The target is a bacterial HPt domain-containing protein: MQPLLKKETIDTIRVLAGGNEHVIEELFQSFLKESKELLLDIRQAVDTEDWQKLQFDVHTLKGLCGTIGASALFEVCKILNDDLKQSNLSSADELTNEAQRIYEDLVVFIAKNYKVYYEA

The starting binder is a nanobody, numbered sequentially rather than by an antibody scheme: EVQLVESGGGLVQPGGSLRLSCAASGFTFSSSDMSWVRQAPGKGLEWIGRIDSSGSTYYNPSLKSLVTISRDNSKNTLYLQMNSLRAEDTATYYCAKLSFGKGDRSSGGGFGSYWGQGTTVTVSS

Backbone model:
Amino acid sequence: MQPLLKKETIDTIRVLAGGNEHVIEELFQSFLKESKELLLDIRQAVDTEDWQKLQFDVHTLKGLCGTIGASALFEVCKILNDDLKQSNLSSADELTNEAQRIYEDLVVFIAKNYKVYYEA
Amino acid sequence: EVQLVESGGGLVQPGGSLRLSCAASGFTFSSSDMSWVRQAPGKGLEWIGRIDSSGSTYYNPSLKSLVTISRDNSKNTLYLQMNSLRAEDTATYYCAKLSFGKGDRSSGGGFGSYWGQGTTVTVSS
Repeated sequence: MQPLLKKETIDTIRVLAGGNEHVIEELFQSFLKESKELLLDIRQAVDTEDWQKLQFDVHTLKGLCGTIGASALFEVCKILNDDLKQSNLSSADELTNEAQRIYEDLVVFIAKNYKVYYEA
Repeated sequence: EVQLVESGGGLVQPGGSLRLSCAASGFTFSSSDMSWVRQAPGKGLEWIGRIDSSGSTYYNPSLKSLVTISRDNSKNTLYLQMNSLRAEDTATYYCAKLSFGKGDRSSGGGFGSYWGQGTTVTVSS
């Protein structure tokens, strides 16, 4: 079971930020905003059967999650991305719903653990 | 692809000076904040400082008198000047950048941190 967020990745980013918590807050706000936009695009791509757009957006979200250490969301994106590479569309709706639920949990987790509040 | 390559490390005597360079590519260097971090053998990461796109610098207070960060946007190069070096300054020195999303992706970044491979400085009497 993957964590919602890898503490070690955030701790490394914190060093690079020189301990400036405003930088960490800005990073989280930007990540959550872009991830929300991608998840909306992903839902639309699934609903309109735009599989090329879906593959692009899922790949992009996977990359964002990997670099910040959002491992739970990364894993769902990886499964969906791998499925799409093999032209396996059977779980796309379910995995998209799961990604959305994990994103919502991540918003709550970041608020509780880092005091960064984002309107999901 | 973001790439950061440090150079200029080596052996230097106590009291000496050294300038490190970081060659950057794969993103818009002139609009990016850049950082230096070091790691002494067996120790954790220590932030040295940061330079923003306007050229303003921010330093670890404990190192401020010893270091100067500068940038040359025409050469996509970040510099760390170190003076009055001491044995405790022996470390691997890294340049790094934070990326903050879509704007940084357009300049070649994603979310999180990007690091070079580091260059080793040994201060030995």

The site is mostly helical. It combines hydrophobic target residues (I13, V15, L16, A17, V23, L27, F31, L64, I68) with polar and charged ones (E26, S30, K33, E34, E37, T67) and loop residues G18 and N20. The starting binder meets it with CDR3 and with framework residues V37, L45, W47 and W115. All structures and outcomes here are computed predictions, not measurements. Each trial is compared with the parent sequence, the best design so far.

Trial 1. Does S99V/G101N/R105H strengthen or weaken the predicted complex?

Result: Weakens it greatly. In the parent's CDR3, S99 grazes target L27, G101 grazes target E34, and R105 has no stable contact. The variant cannot be placed reliably, and such light contacts do not explain the loss. The parent sequence stays.

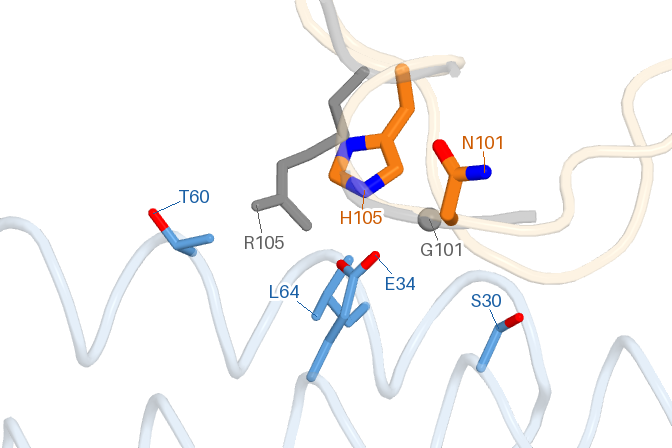
R105H and G101N are shown with target S30, E34, T60 and L64, with old side chains in gray, new ones in orange and target residues in blue. In every panel, a dashed line is a polar contact in that particular model; the description keeps to bonds found in a majority of the models.

Trial 2. How does K102R/R105L/F111L look for binding?

Result: Poor; predicted binding deteriorates. Binder K102 makes a backbone hydrogen bond to target E34, which R102 only brushes. Binder L111 retains phenylalanine's contacts with target L27, S30, F31, L64 and T67, but not E34, while position 105 stays unengaged. A looser hold on E34 may be the cost, and the mutations are dropped.

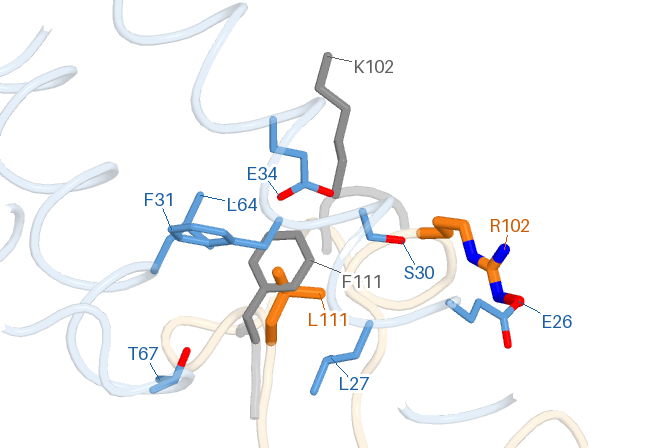
F111L and K102R are shown with target L27, S30, F31, E34, L64 and T67.

Trial 3. What is the expected effect of F100Y/R105V/G112I on binding?

Result: Expected to diminish it sharply. In the parent, F100 rests against target V23, E26 and L27, G112 skims target I13, L27 and T67, and R105 has no regular partner. No dependable pose emerges. An added hydroxyl at 100 or a branched side chain at 112 may fit this largely nonpolar surface poorly. The parent sequence stands.

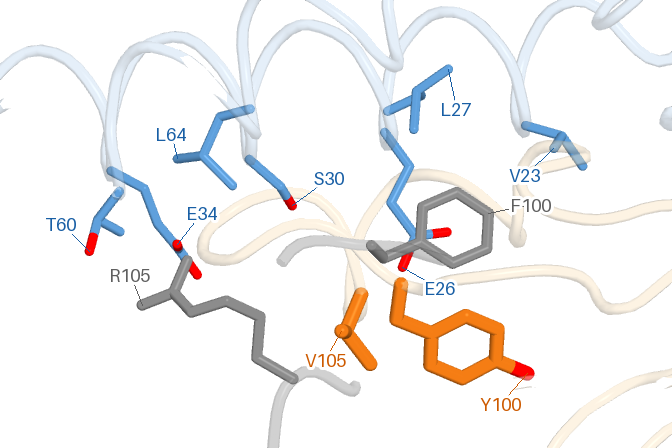
F100Y and R105V are laid onto the parent's pose, with target V23, E26, L27, E34 and L64.

Trial 4. Statement: F100I/K102R/S113F would impair recognition of the target. True or false?

Result: True; recognition is predicted to suffer. The mutations remove the binder ring lying on target V23, E26 and L27, exchange the lysine bonded to target E34, and add bulk where S113 lightly meets target I13 and L16. A shape mismatch is plausible, but the variant's placement is uncertain. It is not kept.

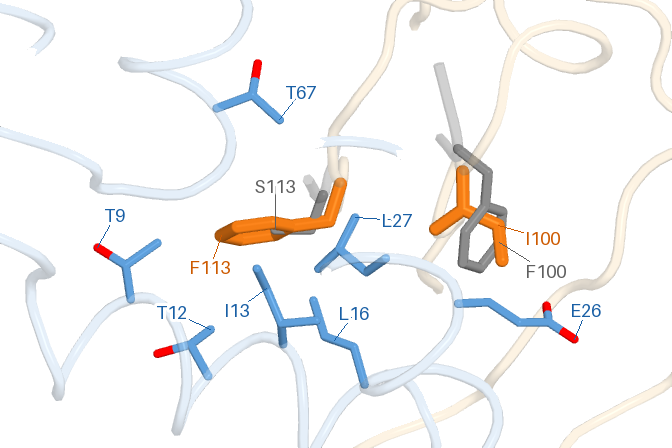
F100I and S113F are shown with target I13, L16, E26 and L27.

Trial 5. Does A96M/K102N strengthen or weaken the modelled complex?

Result: Weakens it severely. Binder A96 sits against target L16, and K102 hydrogen-bonds to target E34. Methionine is much longer than alanine, and asparagine removes a positive charge beside a glutamate. Either could matter, but there is no reliable pose to inspect. The parent sequence is unchanged.

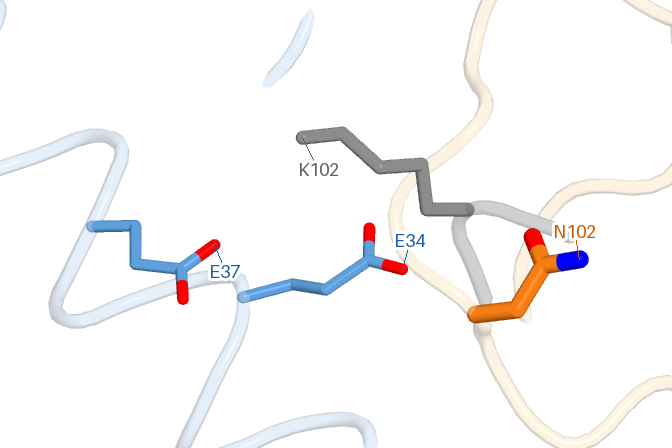
K102N is laid onto the parent's pose, with target E34 and E37.

Trial 6. How does L98I/K102R look for binding?

Result: Promising: predicted binding improves. Binder I98 covers target I13, L16 and A17, as leucine does, but branches closer to the backbone. R102 keeps the backbone hydrogen bond to target E34 and adds a salt bridge with it, pairing opposite charges. Elsewhere, binder S35 gains a hydrogen bond to the backbone of target L16, and binder V37 settles against that leucine.

K102R also appears in trials 2 and 4, so arginine alone is no guarantee, and neither mutation can take sole credit. This variant becomes the parent sequence.

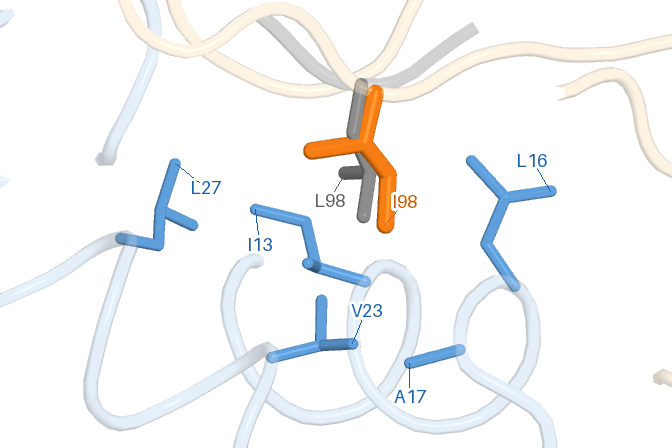
L98I is shown with target I13, L16, A17, V23 and L27.

Trial 7. What is the expected effect of G101N/R102K/G112R on binding?

Result: Expected to diminish it greatly. The mutations exchange the arginine that pairs with target E34 and replace glycines lying near target E34 and L27. Glycine allows tight turns and close approach, which larger residues may prevent, though no trustworthy pose confirms this. The parent sequence is retained.

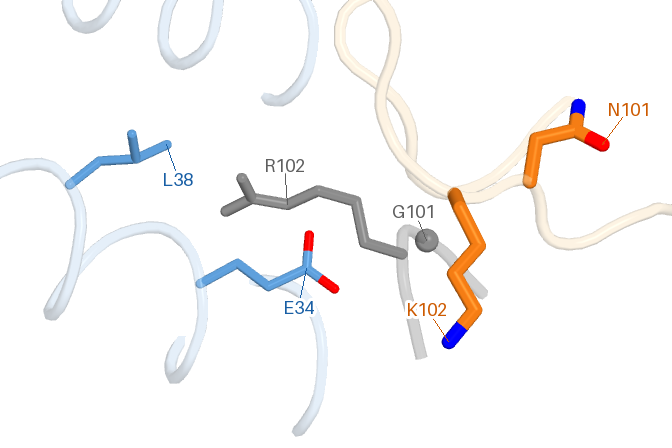
R102K and G101N are shown with target E34 and L38.

Trial 8. Statement: F111L/G112K would impair recognition of the target. True or false?

Result: True; predicted recognition is badly impaired. In the parent, F111 nestles among target L27, S30, F31, L64 and I68, while G112 just reaches L27. The variant has no settled position. Since leucine preserves most of the packing in trial 2, the long, charged lysine beside a hydrophobic patch is the likelier problem. Neither mutation is kept.

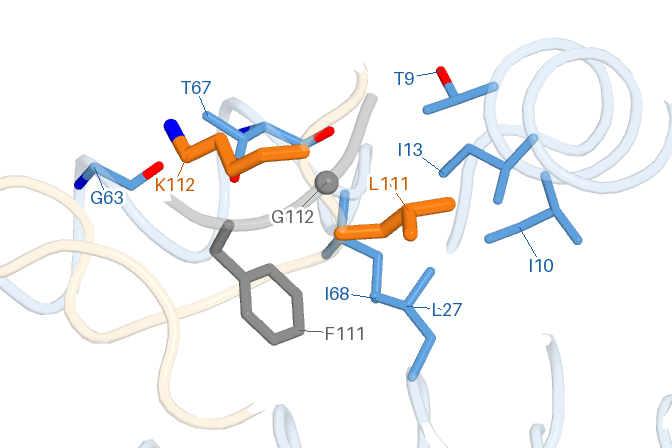
F111L and G112K are laid onto the parent's pose, with target I13, L27, T67 and I68.

Trial 9. Does S35M/F100V strengthen or weaken the predicted complex?

Result: Weakens it sharply. Binder S35, in CDR1, hydrogen-bonds to the backbone of target L16, and methionine has no hydroxyl to offer there. Valine provides less surface than F100 for target V23, E26 and L27. Both explanations are inferences, as the variant cannot be positioned with confidence. The parent sequence stays.

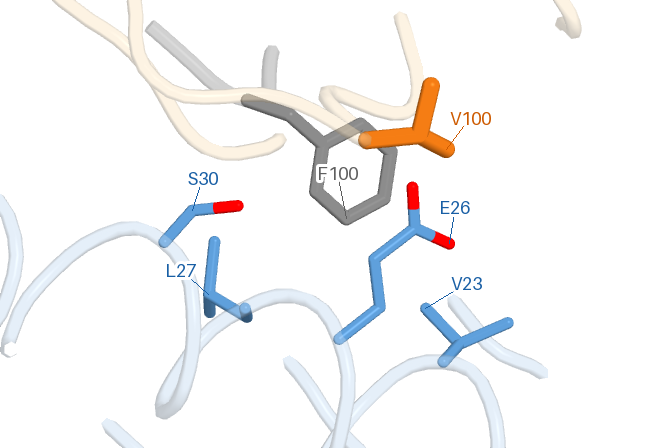
F100V is laid onto the parent's pose, with target V23, E26, L27 and S30.

Trial 10. How does R102K/G103H/F111L look for binding?

Result: Promising: computed binding improves. Binder K102 keeps the backbone hydrogen bond to target E34 and lies against it, while the salt bridge moves to target E37. Where G103 only grazes E34, H103 leans on target K33. L111 loses target I68 but holds the other contacts, and binder F100 gains a backbone hydrogen bond to target S30.

Broader contact with the charged stretch of helix may outweigh the smaller side chain at 111. All three mutations enter the parent sequence.

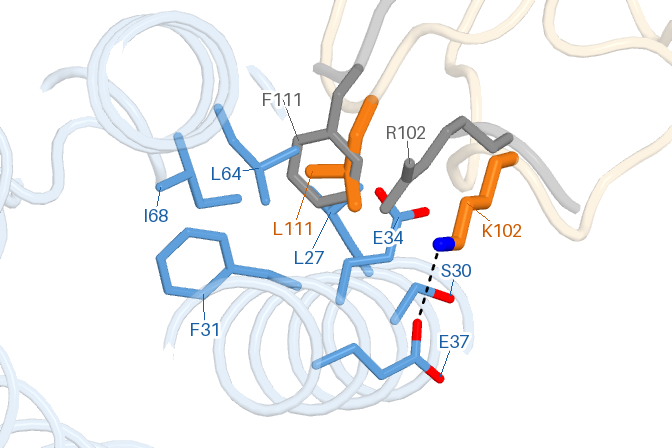
F111L and R102K are shown with target L27, F31, E34, E37, L64 and I68.

Trial 11. What is the expected effect of A96L/L111F/S113P on binding?

Result: Expected to enhance it greatly. Binder L96 brings a larger hydrophobic side chain to target L16, and P113 presses against that same leucine, which serine only skims. Binder F111 keeps target L27, F31 and L64 and adds packing against T67 and I68, giving up the S30 contact and the backbone hydrogen bond to T67.

Other binder contacts shift too. I98 reaches target L27, H103 hydrogen-bonds to target E37, W47 trades target V15 and L16 for A17, and S35 loses its bond to L16. Fuller hydrophobic burial, perhaps with a loop stiffened by proline, could explain the gain, though no mutation is isolated. This variant is the new parent sequence.

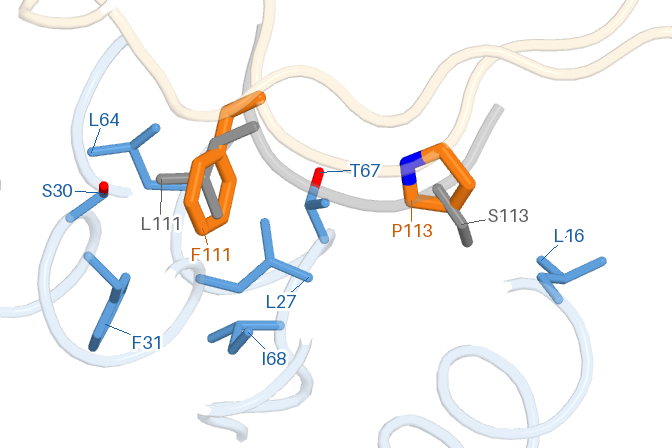
L111F and S113P are shown with target L16, L27, F31, L64, T67 and I68.

Trial 12. Statement: I98P/F100L/G112A would impair recognition of the target. True or false?

Result: True; modelled recognition falls steeply. Binder I98 and F100 together cover target A17, V23, E26 and L27, and G112 passes close to target L27 and T67. Proline may distort the backbone, leucine lacks the ring's flat face, and even alanine may crowd position 112. No clear pose separates these possibilities, and the parent sequence stands.

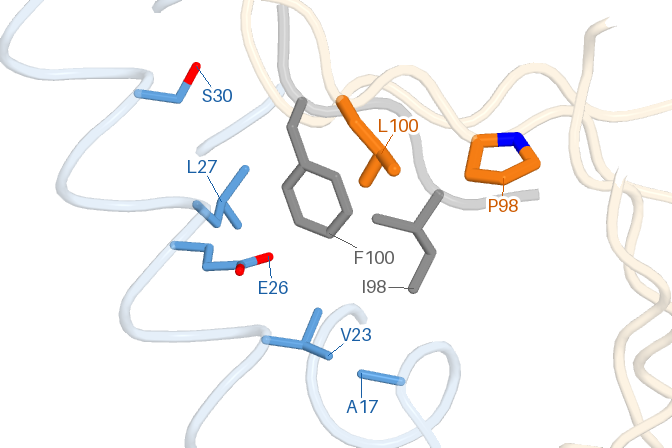
F100L and I98P are shown with target A17, V23, E26, L27 and S30.

Trial 13. Does K102H/G112W strengthen or weaken the computed complex?

Result: Weakens it greatly. Histidine is shorter than lysine and mostly neutral, so it probably cannot sustain the salt bridge to target E37. Tryptophan may find no room beside target L27 and T67. The variant has no dependable placement and is set aside.

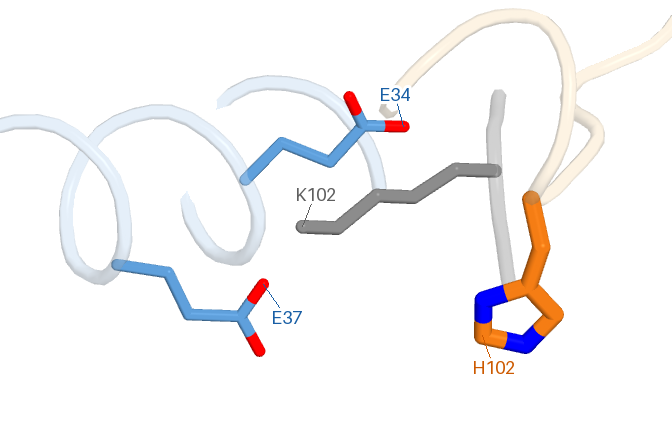
K102H is laid onto the parent's pose, with target E34 and E37.

Trial 14. How does L96V/F111Y/G112Y look for binding?

Result: Very poor; predicted binding deteriorates sharply. Valine shortens the binder's reach toward target L16, Y111 brings a hydroxyl to the patch around target F31 and L64, and Y112 puts a ring in place of glycine. Any of these could disturb packing, but the new contacts cannot be established. The parent sequence is unchanged.

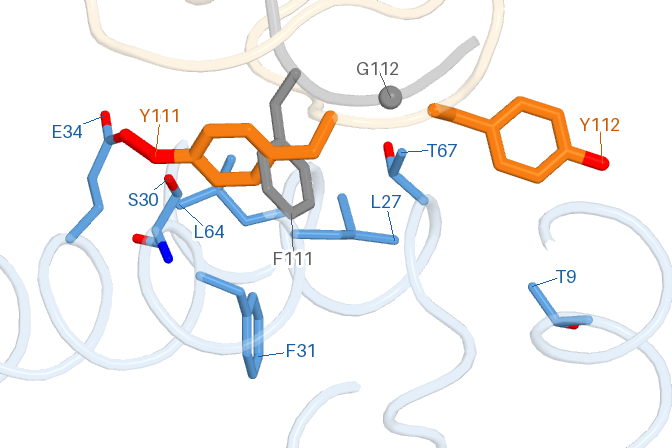
F111Y and G112Y are shown with target L27, S30, F31, L64 and T67.

Trial 15. What is the expected effect of I98V/K102R/H103G on binding?

Result: Expected to diminish it severely. Valine trims the side chain facing target A17, V23 and L27, and glycine removes the ring of H103, which engages target K33 and E37. Arginine keeps lysine's charge but changes its geometry. R102 and G103 coexist in trial 6, so I98V or the altered loop context may be responsible; the pose is too uncertain to tell. The variant is dropped.

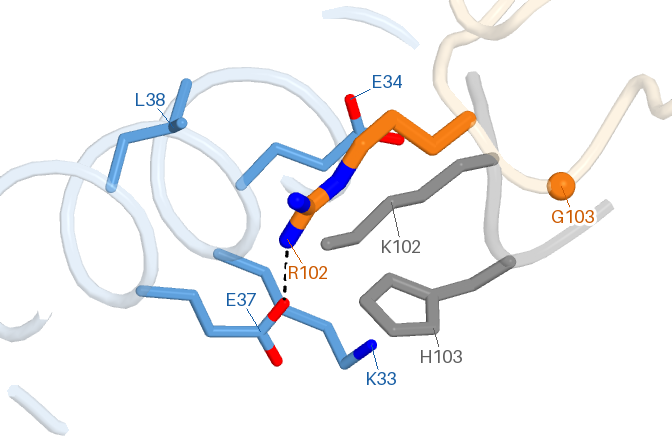
K102R and H103G are shown with target K33, E34, E37 and L38.

The best design overall comes from trial 11 and differs from the start by A96L/L98I/G103H/S113P. It ranks far above the start in predicted binding, and its interface is modelled with confidence.

Its sequence is: EVQLVESGGGLVQPGGSLRLSCAASGFTFSSSDMSWVRQAPGKGLEWIGRIDSSGSTYYNPSLKSLVTISRDNSKNTLYLQMNSLRAEDTATYYCLKISFGKHDRSSGGGFGPYWGQGTTVTVSS

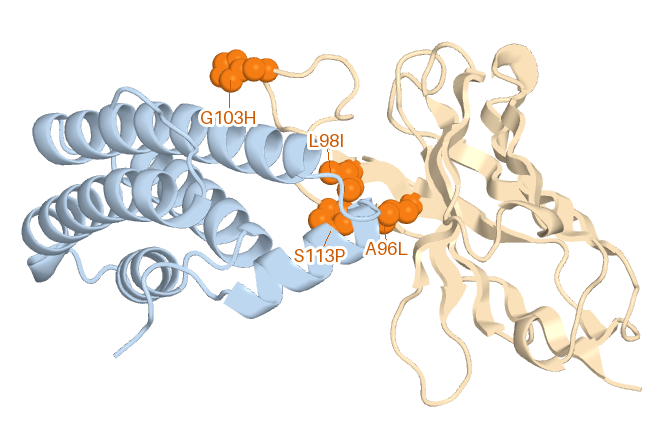
The whole final complex shows the target in pale blue and the binder in pale orange, with side chains that differ from the start as orange spheres.

Against this target, the predictions favor broad hydrophobic coverage with a polar edge. Binder L96 and P113 surround target L16 together with framework V37 and W115, while W47 covers target A17 and G18. Branched I98 and aromatic F100 share target V23 and L27. F111 fits among target L27, F31, L64, T67 and I68; leucine can serve there, but the best design has the ring. At the edge, the favored pairing is a long, positive side chain at 102 for target E34 and E37, with histidine at 103 for target K33 and E37.

The predictions argue against replacing binder F100, G101 or G112, or removing the charge at 102. Every variant that does so fares worse, although each carries other mutations too. The glycines suggest a wider lesson: a residue with very little target contact may still matter for the space and backbone freedom it provides.